# Mutating a minibinder against a Flavihumibacter LytR/AlgR regulator

The target is a LytR/AlgR family response regulator transcription factor from Flavihumibacter.

Target sequence: MRKDIFISSQNRIIRIKPEDIVLVEATREYRQIKTTSKNYLVHTPIIKLESILYPHGFLRVHRKFIIPISRISHVERKHVFLDDLEIPIGYSFYKNFLKQLDILL

Starting minibinder: MNDKELAKELDEAEEKFDKLFDEFFKVTKKKDMKKLIKEFKKLKKRFKELYKELRKHITDEEWKVAKNEYKILVSLIEKAIKKLKKMA

Folding the sequences together gives this model.
Amino acid sequence: MRKDIFISSQNRIIRIKPEDIVLVEATREYRQIKTTSKNYLVHTPIIKLESILYPHGFLRVHRKFIIPISRISHVERKHVFLDDLEIPIGYSFYKNFLKQLDILL
Amino acid sequence: MNDKELAKELDEAEEKFDKLFDEFFKVTKKKDMKKLIKEFKKLKKRFKELYKELRKHITDEEWKVAKNEYKILVSLIEKAIKKLKKMA
């Protein structure tokens, strides 16, 4: 059984199913956890979200983006695609991204 | 430091990382290379401070992921410094 995630958002604890998460996107002020139903705003550092989400099949690919591996359609020219959404792979994340996806070069 | 403050400081350091590497890949003048070496050393120290603080906010299991990211960041900075010293 998959363990649900409990995260503080706007002074309440929110229960989120990992399989519902489409994308985590960061700005300077907040991280937005985008799900199939609702979007949640949190102040949790993206690296802490990355650590929490990693066991659930998520990868950080950019200083501003964490994505679920299961939603990757393809990779092209240091960009990863989630259906039609194009996300750049940051310089410090690229080697680990290739390793984690077992991509042979 | 609370999560909001830590997130802001980490974002700023990571933004600086991107900017310094953009400059690193373009740099041609020796005076600019020496300046970059100083900036990279300062950034390396800053990441050490921030990840030490982050360690207080996460579990041992969560630290395994963060520690790996820290090692990658430091390794890339050290490689850049080494190359710049050779060129400068």

All structures and binding effects here are computer predictions, not measurements.

## A7P, E12F, F21H and F25M

The starting binder is our first template, the design to beat. In its first helix, A7 rests on the target's P45, E12 forms a salt bridge with target R28, and F21 and F25 lie against target Y91.

Together, the mutations are predicted to be harmless, but bring no gain, so the template stays. The binder adopts a different pose, with P7 against target R28 and the other new residues making no lasting contact. The contacts don't explain why these losses are tolerated.

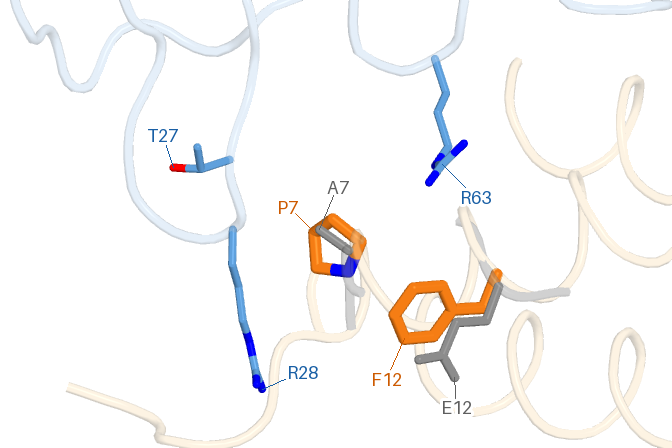
A7P and E12F near target T27, R28 and R63, with the old binder overlaid on the new pose; old side chains are gray, new ones orange and target residues blue. Throughout, dashed lines are the polar contacts of just the one model drawn; some don't hold up in repeat predictions, and the text doesn't count them.

## E15D, E62Q, N68E and L73D

Binder E15 pairs with target R28 and touches R63, while binder E62 contacts target S51 and I52. The binder's N68 and L73 only graze target N96 and S92, respectively.

This design scores far below the template. Q62 keeps a backbone hydrogen bond with target S51, but D15 and E68 find no partner, and the binder's unchanged D11 loses its salt bridges to target R28 and R63. Disrupting that charged cluster may be the main cost.

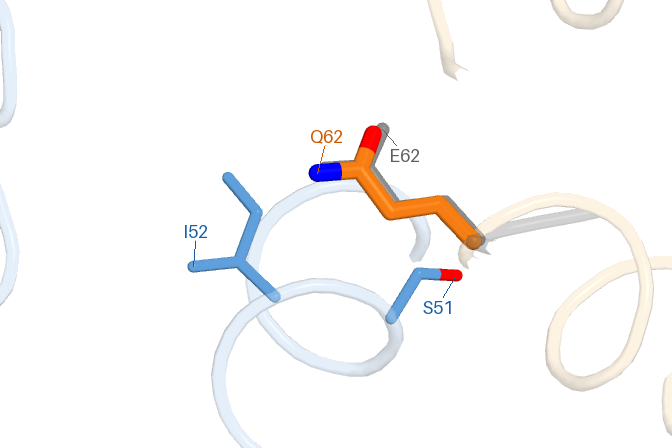
E62Q beside target S51 and I52.

## L10F, E12D, D18G and E62L

The binder's L10 brushes target P45 and I47. Its E12 and D18 pair with target R28 and R63, respectively, and its E62 sits against target S51 and I52.

The set is predicted to be very harmful. The model cannot place the binder reliably, so there are no new contacts to read. Glycine removes a charge and tends to destabilize helices, but any of the mutations could contribute.

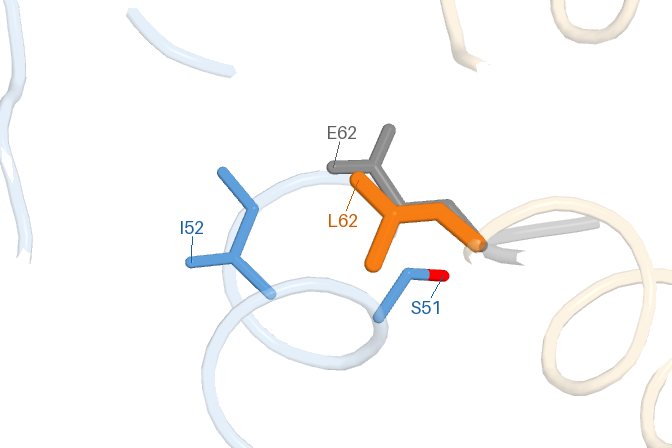
E62L with target S51 and I52.

## D11Q and E14D

Binder D11 forms salt bridges with target R28 and R63. Binder E14 forms one with target R60 and also touches R63.

Predicted binding is much weaker, and again no trustworthy pose emerges. Neutralizing one acid while shortening its neighbor may upset the fit to these arginines, though the two effects can't be separated.

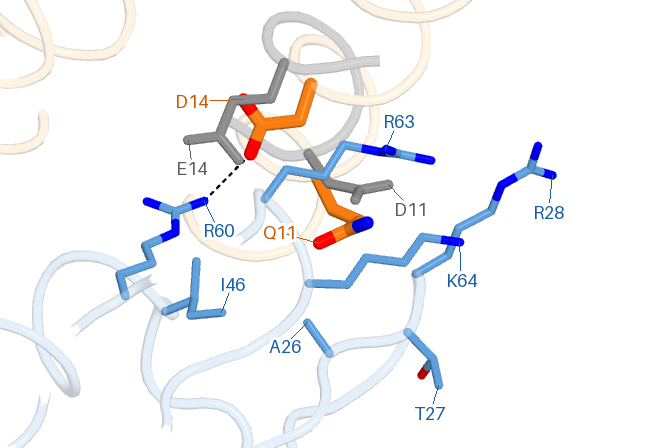
E14D and D11Q near target R28, R60 and R63.

## F17L

The ring of binder F17 lies against the target's Y91 and S92.

Leucine here is expected to reduce affinity. The pose changes, and L17 touches only Y91. This site may need a side chain with more reach.

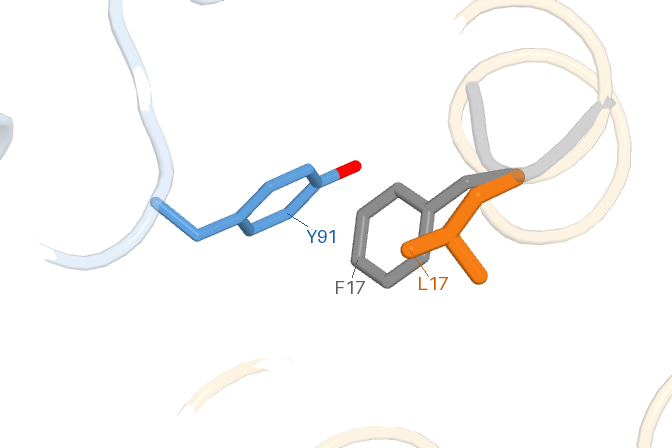
F17L beside target Y91, with the old binder overlaid on the new pose.

## L54E

L54, in the binder's second helix, makes a hydrophobic contact with target I47.

The mutation scores below the template. The binder shifts, and E54 has no stable contact with the target. A carboxylate is probably a poor partner for isoleucine's nonpolar surface.

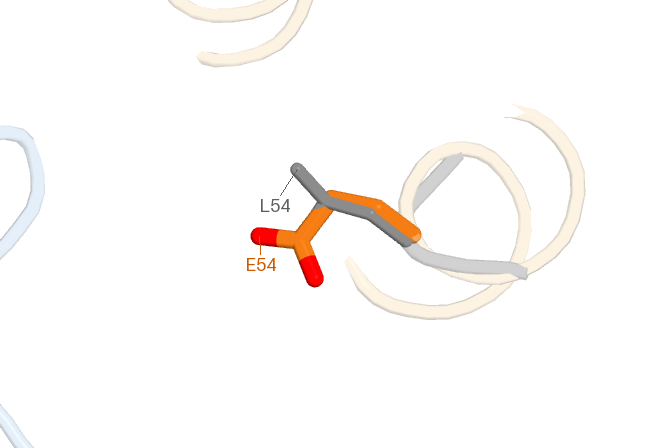
L54E, with the old binder overlaid on the new pose and no target residue close enough to draw.

## F17R and E69F

Binder F17 contacts target Y91 and S92. E69, in the third helix, touches target I47 and pairs with R60, but also sits near the target's negatively charged E50.

This pair is predicted to be helpful and becomes the template. R17 hydrogen-bonds to target S92 and lies along F93, while F69 rests against target E50 and Y54. Binder L10 and Y51 now both contact target I47, although binder D11 loses its bridge to target R28. Relieved charge repulsion and new aromatic packing plausibly contribute, but neither mutation is tested alone.

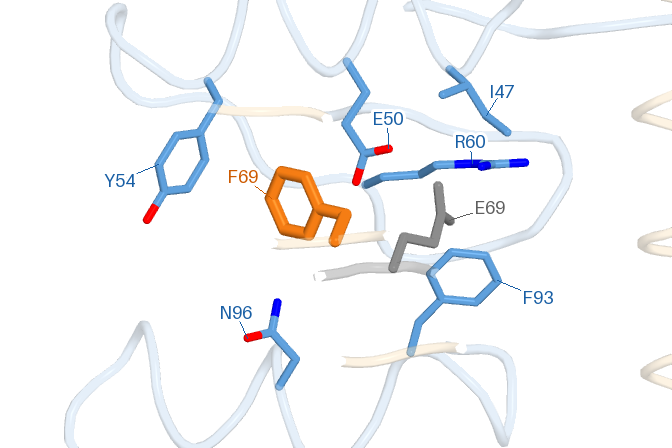
E69F among target I47, E50, Y54, R60, F93 and N96.

## R17F, V65S, K67Q and F69Y

Binder R17 engages target S92 and F93, binder V65 touches target S51 and Y54, and binder F69 meets target E50 and Y54. Binder K67 makes no lasting contact.

A large drop in affinity is predicted. F17 touches S92 without a hydrogen bond, S65 and Q67 have no partners, and Y69 moves to target S92 and F93. Positions 65 and 69 thus both leave target Y54, which may account for the loss.

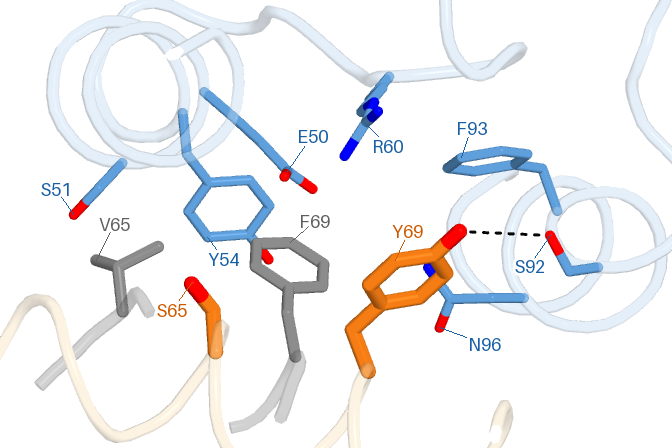
F69Y and V65S near target E50, S51, Y54, S92 and F93.

## D3Y and I58R

Near the binder's N-terminus, D3 touches target P45. I58, in a binder loop, leans on target K48.

The result falls far below the template. Y3 and R58 hydrogen-bond to the target backbone at K48 and I47, respectively. However, binder K4, L6 and Y51 lose their respective contacts with target H43, P45 and I47. The new bonds seem to come at the expense of existing packing.

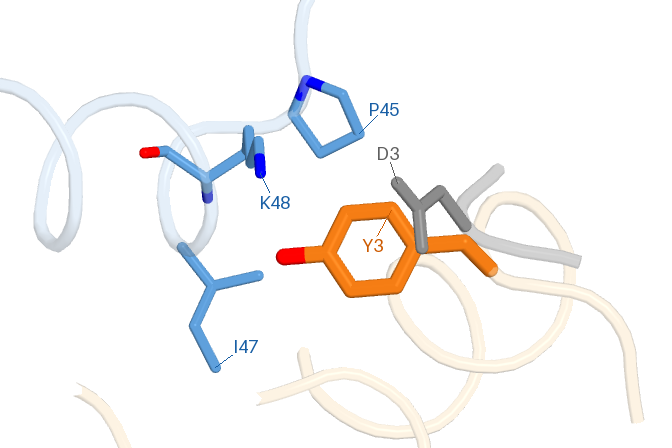
D3Y near target P45, I47 and K48, with the old binder overlaid on the new pose.

## A7W, V65H, F69E and L76V

Binder A7 sits on target P45, and binder V65 and F69 share target Y54. Binder L76 contacts target Y91 and S92.

This design is predicted to bind much more weakly. W7 reaches target P45 and I47, but binder D3, K4 and L6 lose their hold on the P45 and H43 stretch, perhaps displaced by the large ring. H65 hydrogen-bonds to target E50, and V76 keeps the leucine's partners. E69 bonds to target N96 but puts a negative charge back beside E50.

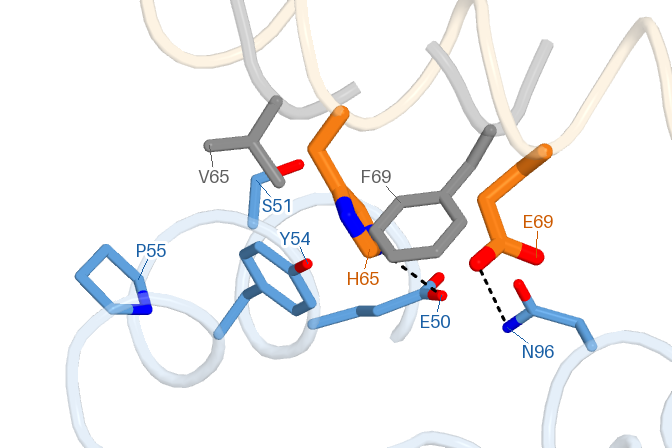
V65H and F69E near target E50, S51, Y54 and N96.

## N68K

In the template, binder N68 has no consistent contact with the target.

Lysine is expected to enhance affinity, and it is carried forward. K68 lightly brushes target Y54, N96 and Q100, and binder E62 regains its backbone hydrogen bond with target S51. The longer side chain may help seat the third helix, though such light contacts explain the gain only partly.

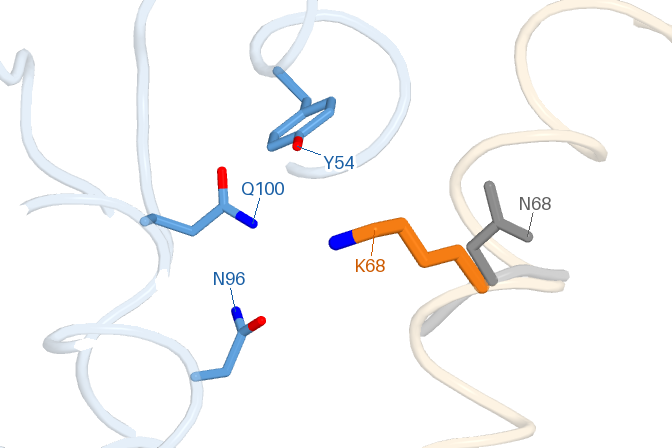
N68K near target Y54, N96 and Q100.

## D3Y, E15Y, R17N and L54M

The binder's D3 touches target P45, its E15 target R63, its R17 target S92 and F93, and its L54 target I47.

The combination is predicted to do substantial harm. Y3, Y15 and M54 keep those partners, and N17 still hydrogen-bonds to S92. But N17 no longer reaches F93, binder L6 leaves target P45, and binder F69 trades target E50 and Y54 for F93. These rearrangements may outweigh what is preserved.

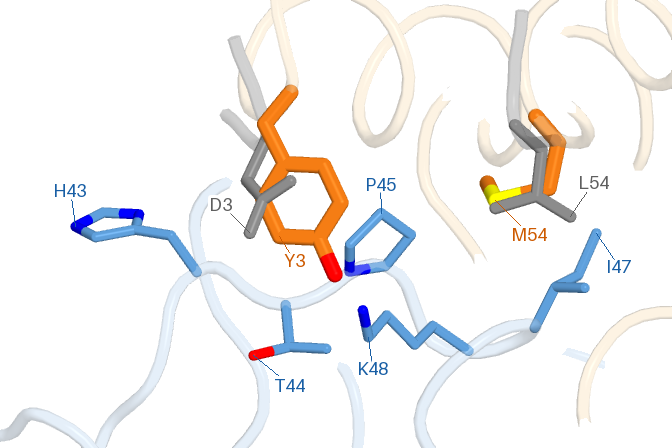
D3Y and L54M near target P45, I47 and K48.

## D11T, E14D, F21Y and E62Q

Binder D11 and E14 pair with target R63 and R60, respectively. Binder F21 lies on target Y91, and binder E62 contacts target S51 and I52.

This design scores above the template and replaces it. T11 rests against target R28, D14 keeps the R60 bridge, and Y21 and Q62 retain their partners. Binder E15 now bridges target R28 and R63, which may more than replace D11's role. That comes despite binder R17 losing its hydrogen bond to target S92 and sitting near the like-charged R60. E14D and E62Q both appeared in earlier losing designs, so their effects depend on their companions or were masked by them.

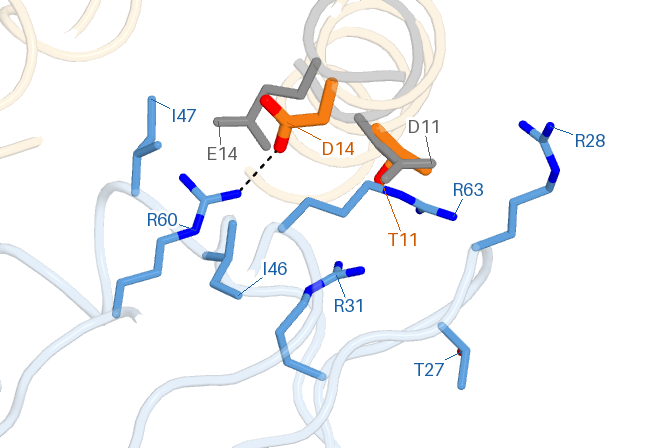
E14D and D11T near target R28, R60 and R63.

## K4A, R17K, A66V and I72S

Binder K4 touches target H43, and binder R17 lies along target S92 and F93. The binder's A66 skims target S51, while its I72 contacts target N96.

Weaker binding is predicted. A4 keeps H43, K17 hydrogen-bonds to S92 but misses F93, and S72 loses contact. V66 reaches target I47 as binder L10 comes away from it. The lost packing likely outweighs the additions.

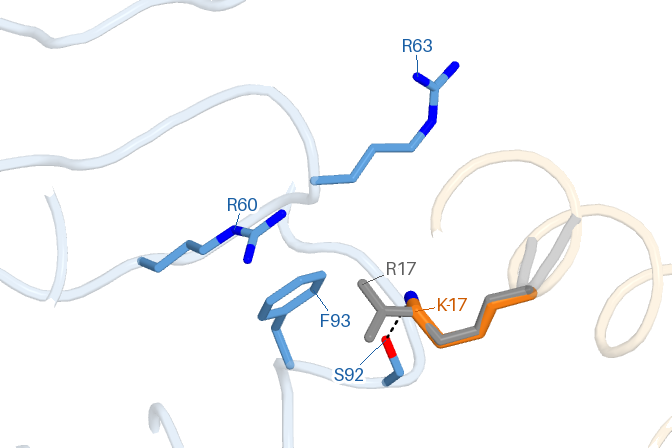
R17K near target R60, R63, S92 and F93.

## I58K and F69D

Binder I58 rests against target K48, and binder F69 against target E50 and Y54.

These mutations score far below the template, with no dependable pose. Each would replace hydrophobic packing with a like-charge pairing, lysine near target K48 and aspartate near target E50, so repulsion is a plausible cause.

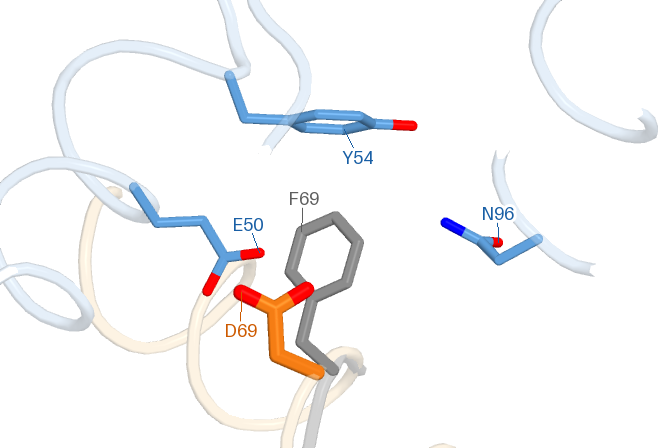
F69D near target E50, Y54 and N96, with the variant overlaid on the earlier design's pose.

## T11S and Y21R

Binder T11 sits against target R28, and binder Y21 against target Y91.

The pair is expected to reduce affinity sharply. S11, lacking threonine's methyl group, only grazes R28. R21 still touches Y91, but binder R17, Q62 and L76 lose contacts with target S92, S51 and Y91, respectively, suggesting that the interface loosens broadly.

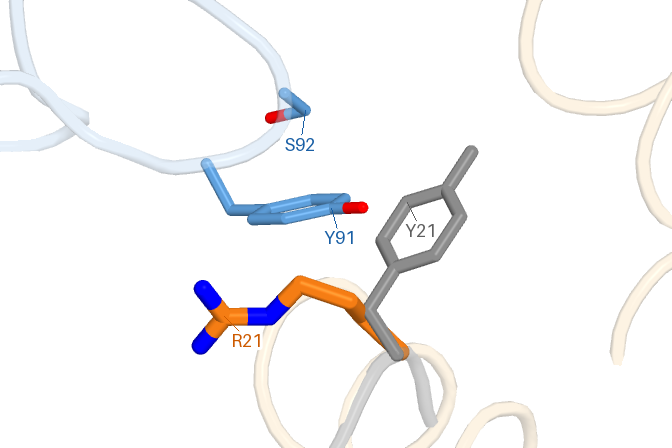
Y21R beside target Y91 and S92.

## The final design

The best design carries D11T, E14D, F17R, F21Y, E62Q, N68K and E69F. It scores far above the starting binder, and its interface is predicted with confidence.

Final sequence: MNDKELAKELTEADEKRDKLYDEFFKVTKKKDMKKLIKEFKKLKKRFKELYKELRKHITDEQWKVAKKFYKILVSLIEKAIKKLKKMA

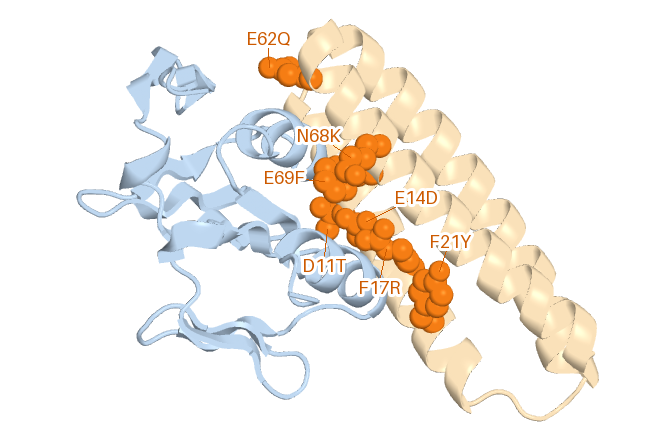
The final complex, with the target in pale blue, the binder in pale orange and side chains that differ from the start as orange spheres.

## What this target wants

The predictions favor acidic binder residues at 14, 15 and 18, facing the target's R28, R60 and R63. Binder position 11 need not be acidic, since threonine serves in the best design.

They also favor nonpolar cover for target P45 and I47, supplied by binder L6, A7, L10, Y51 and L54, with I58 against target K48. At the target's Y91 to F93 patch, the best design uses a long arginine at 17, aromatic rings at 21 and 25, and leucine at 76. Along the target helix bearing E50, S51 and Y54, it places Q62, V65 and F69, with K68 nearby and I72 against target N96.

The predictions argue against glutamate at binder position 54 and, on the starting binder, leucine at 17. These two and the helpful N68K are the only mutations tested alone. More tentatively, they disfavor acids at 69, positive charges at 58, bulky rings at 3 or 7, and serine at 65 or 72.